Nanobody design against the GntR-family regulator YhcF

The surface of YhcF covered by this nanobody consisted of a hydrophobic patch formed by helices and an adjoining loop, bordered by charged side chains. The target came from the Bacteroidota/Chlorobiota group. All structures and binding effects described here were computed, and none was measured.

Target sequence: MKFDPNQPIYLQIAEHFCRQILSKELAGGARIPSVREVAALTEVNPNTAMRAYHHLQEQGIIEQQRGIGYFTTDNAYELVLEQQRREFLSSELPRFLEKLEQLGYTLEDLPALVSSQNLR

Starting nanobody: QVQLQESGGGLVQAGGSLRLSCAASGIRISAYSVAWYRQTPGKQRERIAIISIGGSIEYVDSVKGRFTISRDDAKNTMYLQMNSLIPEDTAVYYCNLSNKVLGIPEEFWGRGTQVTVSS

In silico complex, binder last:
Amino acid sequence: MKFDPNQPIYLQIAEHFCRQILSKELAGGARIPSVREVAALTEVNPNTAMRAYHHLQEQGIIEQQRGIGYFTTDNAYELVLEQQRREFLSSELPRFLEKLEQLGYTLEDLPALVSSQNLR
Amino acid sequence: QVQLQESGGGLVQAGGSLRLSCAASGIRISAYSVAWYRQTPGKQRERIAIISIGGSIEYVDSVKGRFTISRDDAKNTMYLQMNSLIPEDTAVYYCNLSNKVLGIPEEFWGRGTQVTVSS
Repeated sequence: MKFDPNQPIYLQIAEHFCRQILSKELAGGARIPSVREVAALTEVNPNTAMRAYHHLQEQGIIEQQRGIGYFTTDNAYELVLEQQRREFLSSELPRFLEKLEQLGYTLEDLPALVSSQNLR
Repeated sequence: QVQLQESGGGLVQAGGSLRLSCAASGIRISAYSVAWYRQTPGKQRERIAIISIGGSIEYVDSVKGRFTISRDDAKNTMYLQMNSLIPEDTAVYYCNLSNKVLGIPEEFWGRGTQVTVSS
């Protein structure tokens, strides 16, 4: 797994989990690797992997089952989807629309712009 | 504790049918790819059928058209319907659950059930 050195590693680990959940490669009720296993595979400090797991747990995406390990929760997909939609609508979409307007485009221009991208 | 338990194996005459079941406890099969493997003495264990997490189904050529893999997530059980059996199908059959999380593979195996096809 490769990390962007300019962004917090624990958030990148958490984001990889969320991407697997959002793509439905990782369903609710799945056992996930231990903190130690993730730290070993990703070659990160165990505290960094633990921070990623605490982050996911605080959001209700994973839970610990005593003596067994960590599991994705039944509502993980819905929680991740809601979180990703909220972030998209509150920041990415406004930023995109602002840039579109700065470049002199309207929403009606999008189909043509999308078609032209295959030429570059 | 995760356990996979196969049932439905046994002795059957060529041309016959068997239905194998694999019941899981301590884990939900809905979160995994489910597969059947078989092994004959002196050979490596061979995956013969799989339902991937995304729902796609694949068979090896030697069983295609004769075997059908299925899953019942509500009963936490997977199945292998085996029709038109031939002596070459004689093997120990294993159920398997697999997943990959952050590039880390995880598998669970059953103990196996013997299927013997007599001519």

Numbering ran sequentially along each chain, without an antibody scheme. At the start, CDR3 residues Val101, Leu102 and Ile104 lay on the hydrophobic patch, and Glu106 formed a salt bridge with target Arg31. From CDR1, Arg28 paired with target Asp74, and Tyr32 hydrogen-bonded to the backbone of target Arg31. Every step changed the best design so far and was judged against it.

1. Asn99Trp with Lys100Ser, in CDR3, made predicted affinity fall sharply. Asn99 had grazed target Glu25, Leu26 and Ala30, while the backbone of Lys100 hydrogen-bonded to target Gln20. The variant had no reliable pose. Tryptophan may have been too bulky, but the swaps were not tested separately.

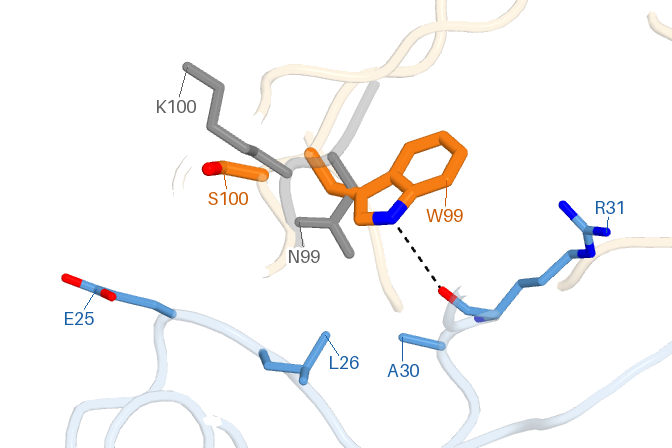
Asn99Trp and Lys100Ser near target Glu25, Leu26, Ala30 and Arg31, with old side chains gray, new ones orange and target residues blue. Dashes in these pictures mark polar contacts in a single prediction; the text goes by what most predictions agree on, which may be fewer bonds.

2. Gly103Ala, also in CDR3, left predicted affinity about level. Glycine had only brushed target Leu41, and alanine made no consistent contact, so the added methyl apparently had nothing to grip. Glycine stayed.

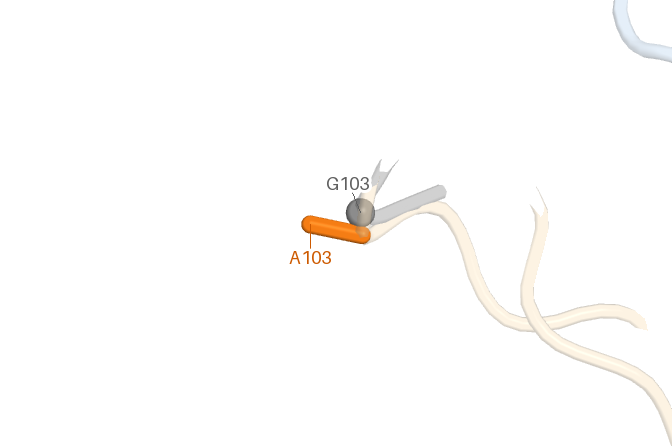
Gly103Ala, with no target residue close enough to draw.

3. Ile53Arg, in CDR2, had a neutral predicted effect. Isoleucine had skimmed target Lys24 and Glu25. Arginine hydrogen-bonded to the Lys24 backbone, but binder Leu102 lost its contact with target Val38, perhaps offsetting the gain. The swap was dropped.

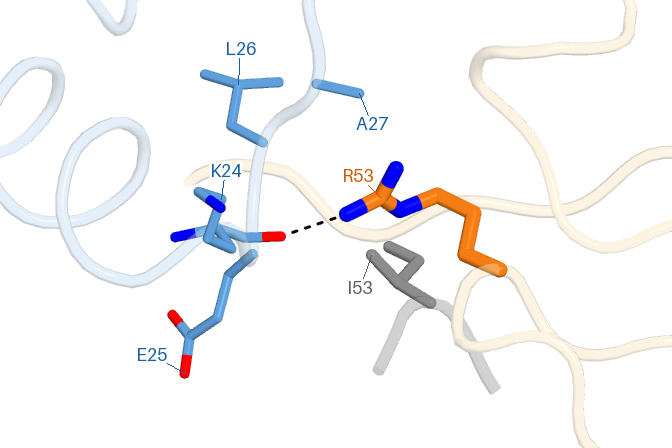
Ile53Arg beside target Lys24, Glu25, Leu26 and Ala27.

4. Arg28Glu, in CDR1, was expected to hurt badly. The arginine had formed a salt bridge with target Asp74, and without it no dependable pose emerged. Reversing the charge probably turned attraction into repulsion.

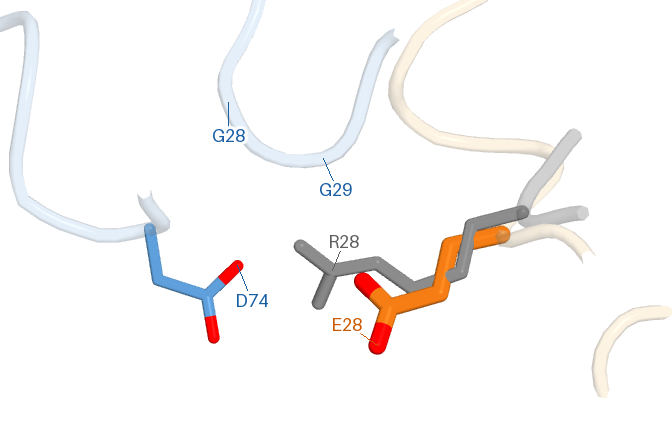
Arg28Glu near target Gly28, Gly29 and Asp74.

5. With Val101Gln, the modelled interface deteriorated severely. Valine had nestled among target Phe17, Leu26, Ile32 and Pro33, whereas the variant could not be placed with confidence. A longer, polar side chain likely suited this greasy pocket poorly, since burying an amide without hydrogen-bond partners is costly.

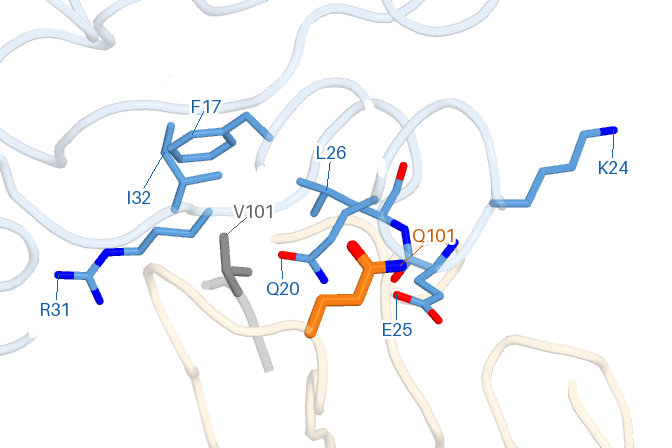
Val101Gln overlaid on the earlier pose, near target Phe17, Leu26, Ile32 and their neighbors.

6. Leu102Phe increased predicted affinity. Leucine had touched target Met1, His16, Phe17 and Val38. Phenylalanine kept these and the backbone hydrogen bond to Gln20, and also reached Ile13, Leu41 and Thr42. The wider coverage seemed to outweigh the packing lost between binder Tyr32 and target Ala30, and between binder Glu106 and target Arg31. This became the best design so far.

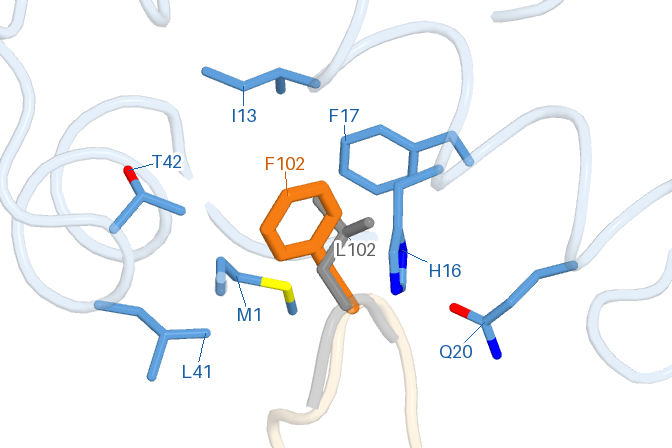
Leu102Phe among target Met1, Ile13, His16, Phe17, Gln20, Leu41 and Thr42.

7. Ile53Thr with Asn99Arg had a strongly negative predicted effect. Both original residues had lightly touched the target loop around Glu25, and the variant found no convincing pose. Another large residue at 99 was a plausible cause, though the threonine could not be ruled out.

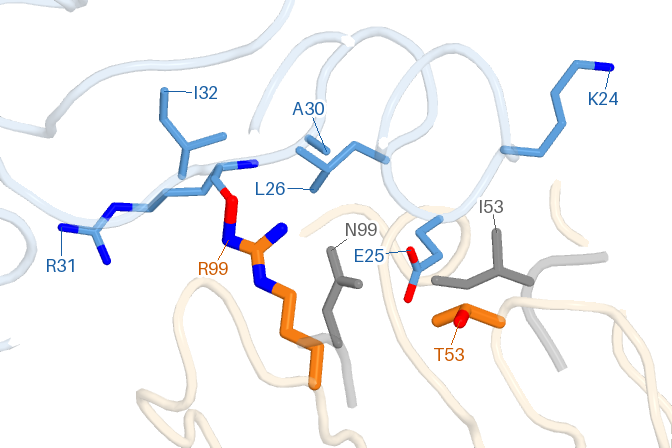
Asn99Arg and Ile53Thr near target Lys24, Glu25, Leu26 and Ala30.

8. Asn99Val with Lys100Leu improved the modelled interface. Val99 merely grazed target Glu25, and Leu100 kept the backbone bond to Gln20. Elsewhere, binder Tyr32 regained target Ala30 and binder Phe108 settled against target Arg31, although binder Glu106 now sat near the like-charged target Glu37. The benefit may have come indirectly, through the seating of CDR3, and neither swap could be credited alone. Both were carried forward.

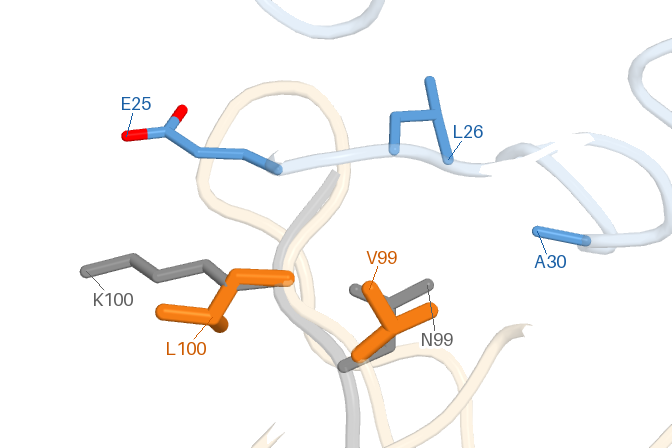
Asn99Val and Lys100Leu near target Glu25, Leu26 and Ala30.

9. Phe108Trp, late in CDR3, barely moved predicted affinity. Either ring lay against target Arg31, and the larger one found no additional partner, so phenylalanine remained.

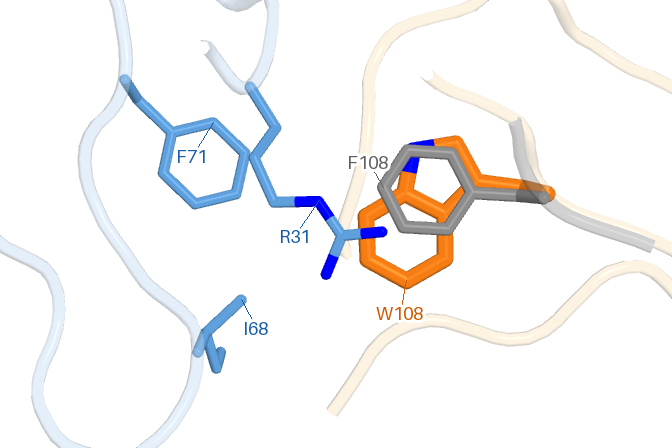
Phe108Trp near target Arg31, Ile68 and Phe71.

10. After Glu106Tyr, predicted affinity decreased steeply. Tyrosine contacted target Ile32 and Pro33 and hydrogen-bonded to Glu37, removing the like-charge pairing but giving up the Arg31 salt bridge. Binder Val101 also lost target Leu26 and Ile32, and the backbone bond of Phe102 moved from target Gln20 to His16. The new contacts apparently could not repay a lost ion pair and a displaced loop.

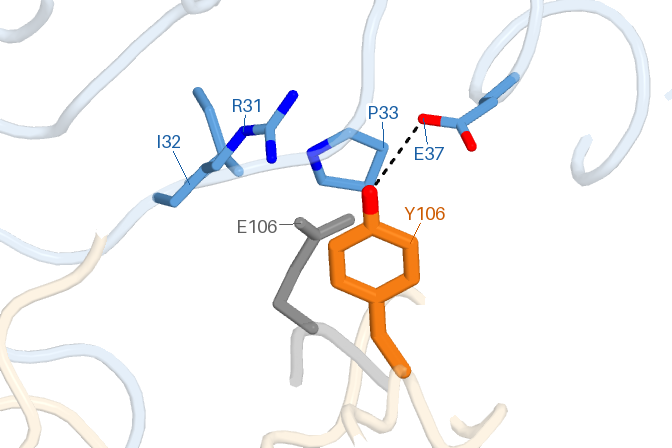
Glu106Tyr beside target Arg31, Ile32, Pro33 and Glu37.

11. The predicted effect of Phe102His was heavily negative. The broad packing of phenylalanine gave way to an uncertain pose. Histidine is also aromatic, but its smaller ring was probably too polar for this largely hydrophobic site.

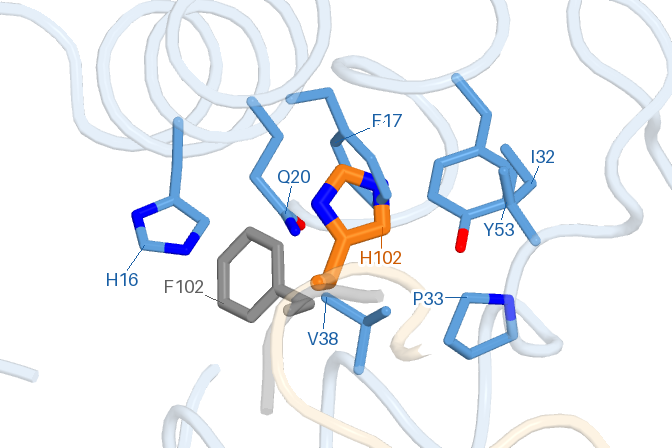
Phe102His overlaid on the earlier pose, near target His16, Phe17, Gln20 and Val38.

12. Glu106Phe with Phe108Met made the modelled interface deteriorate greatly. Phe106 lay against target Arg31, Ile32 and Pro33 without a salt bridge, and Met108 scarcely reached Arg31. Binder Val101 again lost target Leu26 and Ile32, and Phe102 lost target Leu41. The resemblance to step 10 pointed toward the ring at 106, though methionine may have contributed.

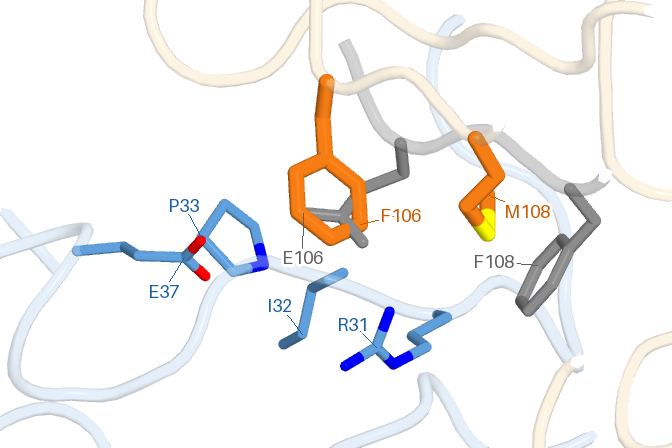
Glu106Phe and Phe108Met near target Arg31, Ile32, Pro33 and Glu37.

13. Phe102Leu left predicted affinity essentially unchanged. Leucine gave up target Ile13, Leu41 and Thr42 but kept the other contacts. That did not explain why this reversal of step 6 was neutral; possibly the ring mattered less once Val99 and Leu100 were present. Phe102 was retained.

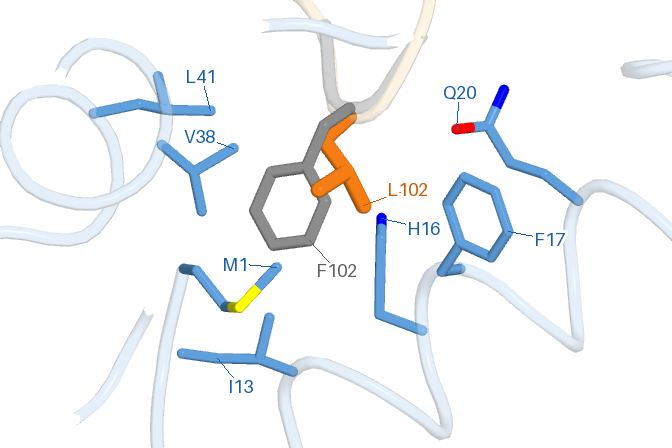
Phe102Leu among target Met1, Ile13, His16, Phe17, Gln20, Val38 and Leu41.

14. Ala31Pro, in CDR1, was expected to help. Alanine had rested on target Ala30, and proline touched Ala27 as well. Its compact ring probably fitted this stretch of small residues and may have stiffened CDR1. Proline joined the best design so far.

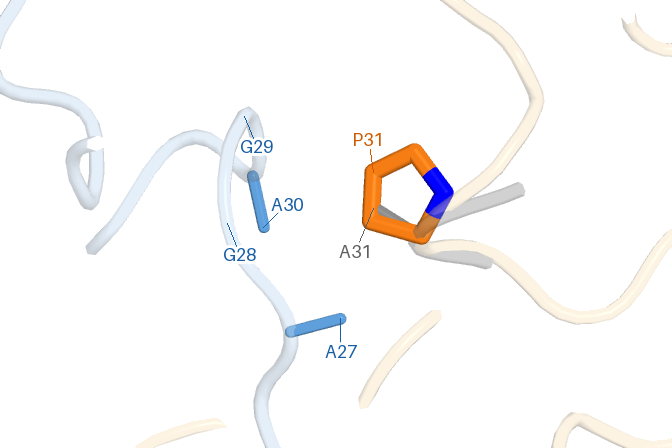
Ala31Pro against target Ala27, Gly28, Gly29 and Ala30.

15. Pro31Leu with Glu107Asp sent predicted affinity falling a long way. Proline's contacts with target Ala27 and Ala30 and the faint touch of CDR3 Glu107 on target Arg31 were replaced by an unreliable pose. Leucine may have crowded the target loop, but its share of the loss was unknown.

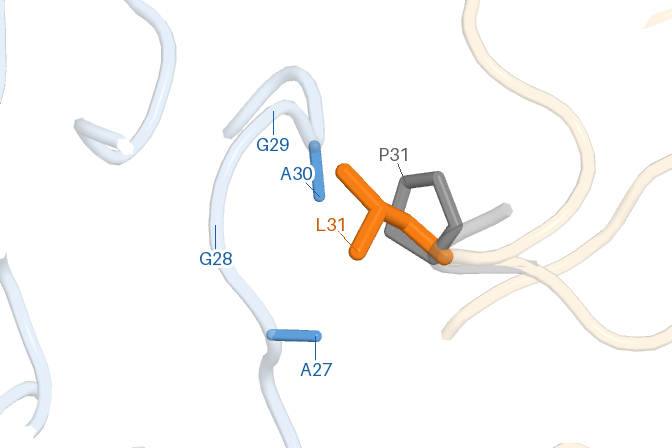
Pro31Leu overlaid on the earlier pose, beside target Ala27, Gly28, Gly29 and Ala30.

16. Val101Phe lowered predicted affinity drastically. The ring touched the same four target residues as valine, yet binder Ile104 lost target Glu37 and binder Glu106 no longer packed against target Arg31. The extra bulk seemed to push the rest of CDR3 out of position.

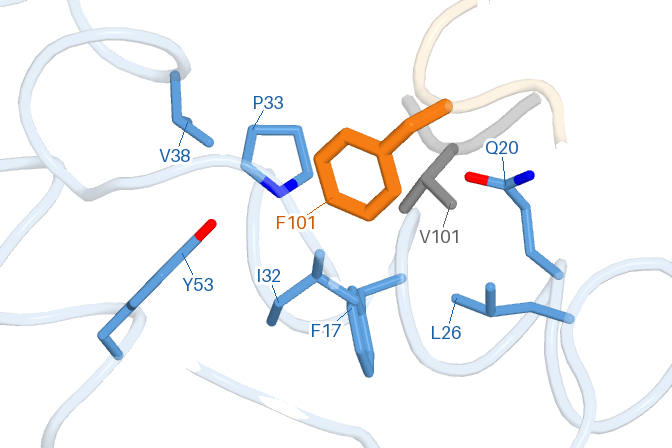
Val101Phe among target Phe17, Leu26, Ile32, Pro33 and their neighbors.

17. Val99Asp with Val101Ser was expected to hurt severely, and no trustworthy pose emerged. Aspartate put a negative charge where valine had grazed target Glu25, while serine offered a small, polar group to the hydrophobic pocket. Either could have been responsible.

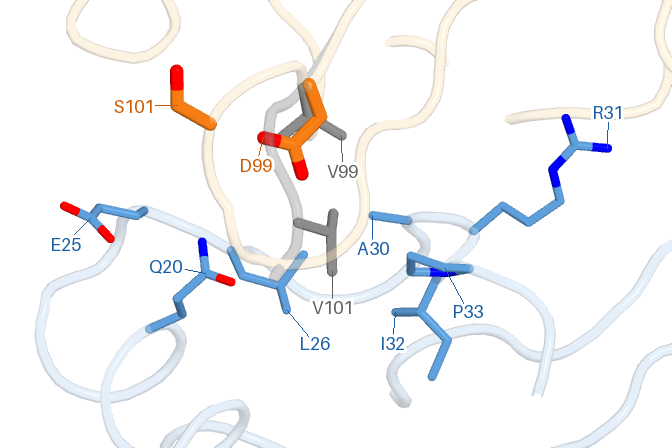
Val101Ser and Val99Asp overlaid on the earlier pose, near target Glu25, Leu26, Ile32 and Pro33.

18. With Val101Leu, predicted affinity decreased sharply. Valine's fit against target Phe17, Leu26, Ile32 and Pro33 gave way to a doubtful pose. Leucine is hydrophobic too, but longer and branched farther from the backbone, which suggested that the pocket selected for shape as well as chemistry.

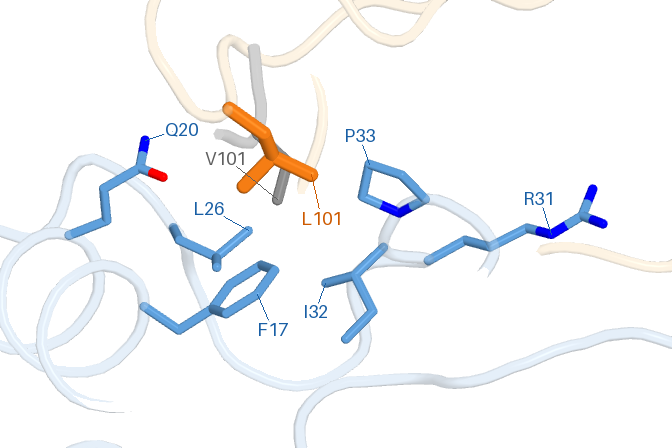
Val101Leu near target Phe17, Gln20, Leu26, Arg31, Ile32 and Pro33.

19. Arg28His with Phe102Tyr had a large negative predicted effect, leaving no credible pose. Histidine, shorter and mostly uncharged, was a poor candidate to keep the salt bridge with target Asp74, and tyrosine brought a hydroxyl to a hydrophobic site. Both echoed earlier losses, but their effects could not be separated.

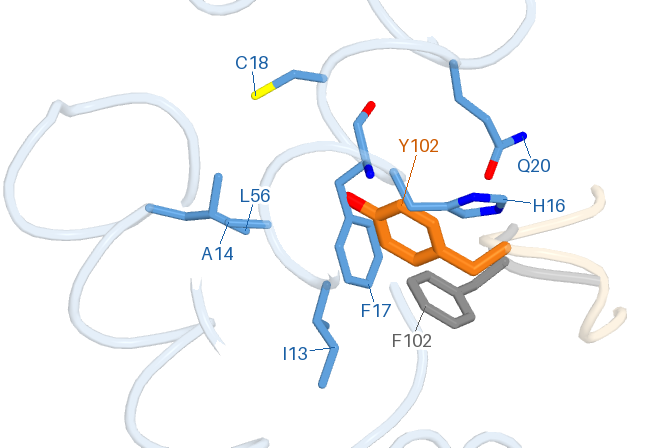
Phe102Tyr overlaid on the earlier pose, near target Ile13, His16, Phe17 and Gln20.

The best design overall came from step 14 and carried Ala31Pro, Asn99Val, Lys100Leu and Leu102Phe. Its predicted affinity was far above that of the starting nanobody, and its interface was modelled with confidence.

Final nanobody: QVQLQESGGGLVQAGGSLRLSCAASGIRISPYSVAWYRQTPGKQRERIAIISIGGSIEYVDSVKGRFTISRDDAKNTMYLQMNSLIPEDTAVYYCNLSVLVFGIPEEFWGRGTQVTVSS

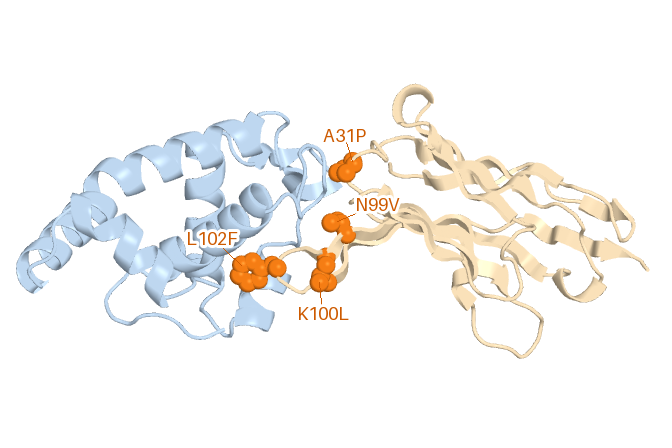
The final complex, with the target pale blue, the binder pale orange and side chains differing from the start as orange spheres.

For this target, the predictions favored a closely fitted hydrophobic CDR3 flanked by two salt bridges. Binder position 101 wanted valine against target Phe17, Leu26, Ile32 and Pro33. Position 102 wanted phenylalanine, although leucine did about as well alongside Val99 and Leu100, a pair favored together. The backbone at 100 and 102 bonded to target Gln20. Binder Arg28 facing target Asp74 and binder Glu106 facing target Arg31 were best kept, as was Pro31 against target Ala27 and Ala30. Binder Ile27, Tyr32 and Ile104 added contacts but were never varied, and position 108 accepted phenylalanine or tryptophan.

The predictions argued against larger or polar residues at 101, polar rings at 102, aromatics at 106 and a negative charge at 28. Bulky or charged residues at 99 and leucine at 31 were also suspect, though they appeared only in paired swaps.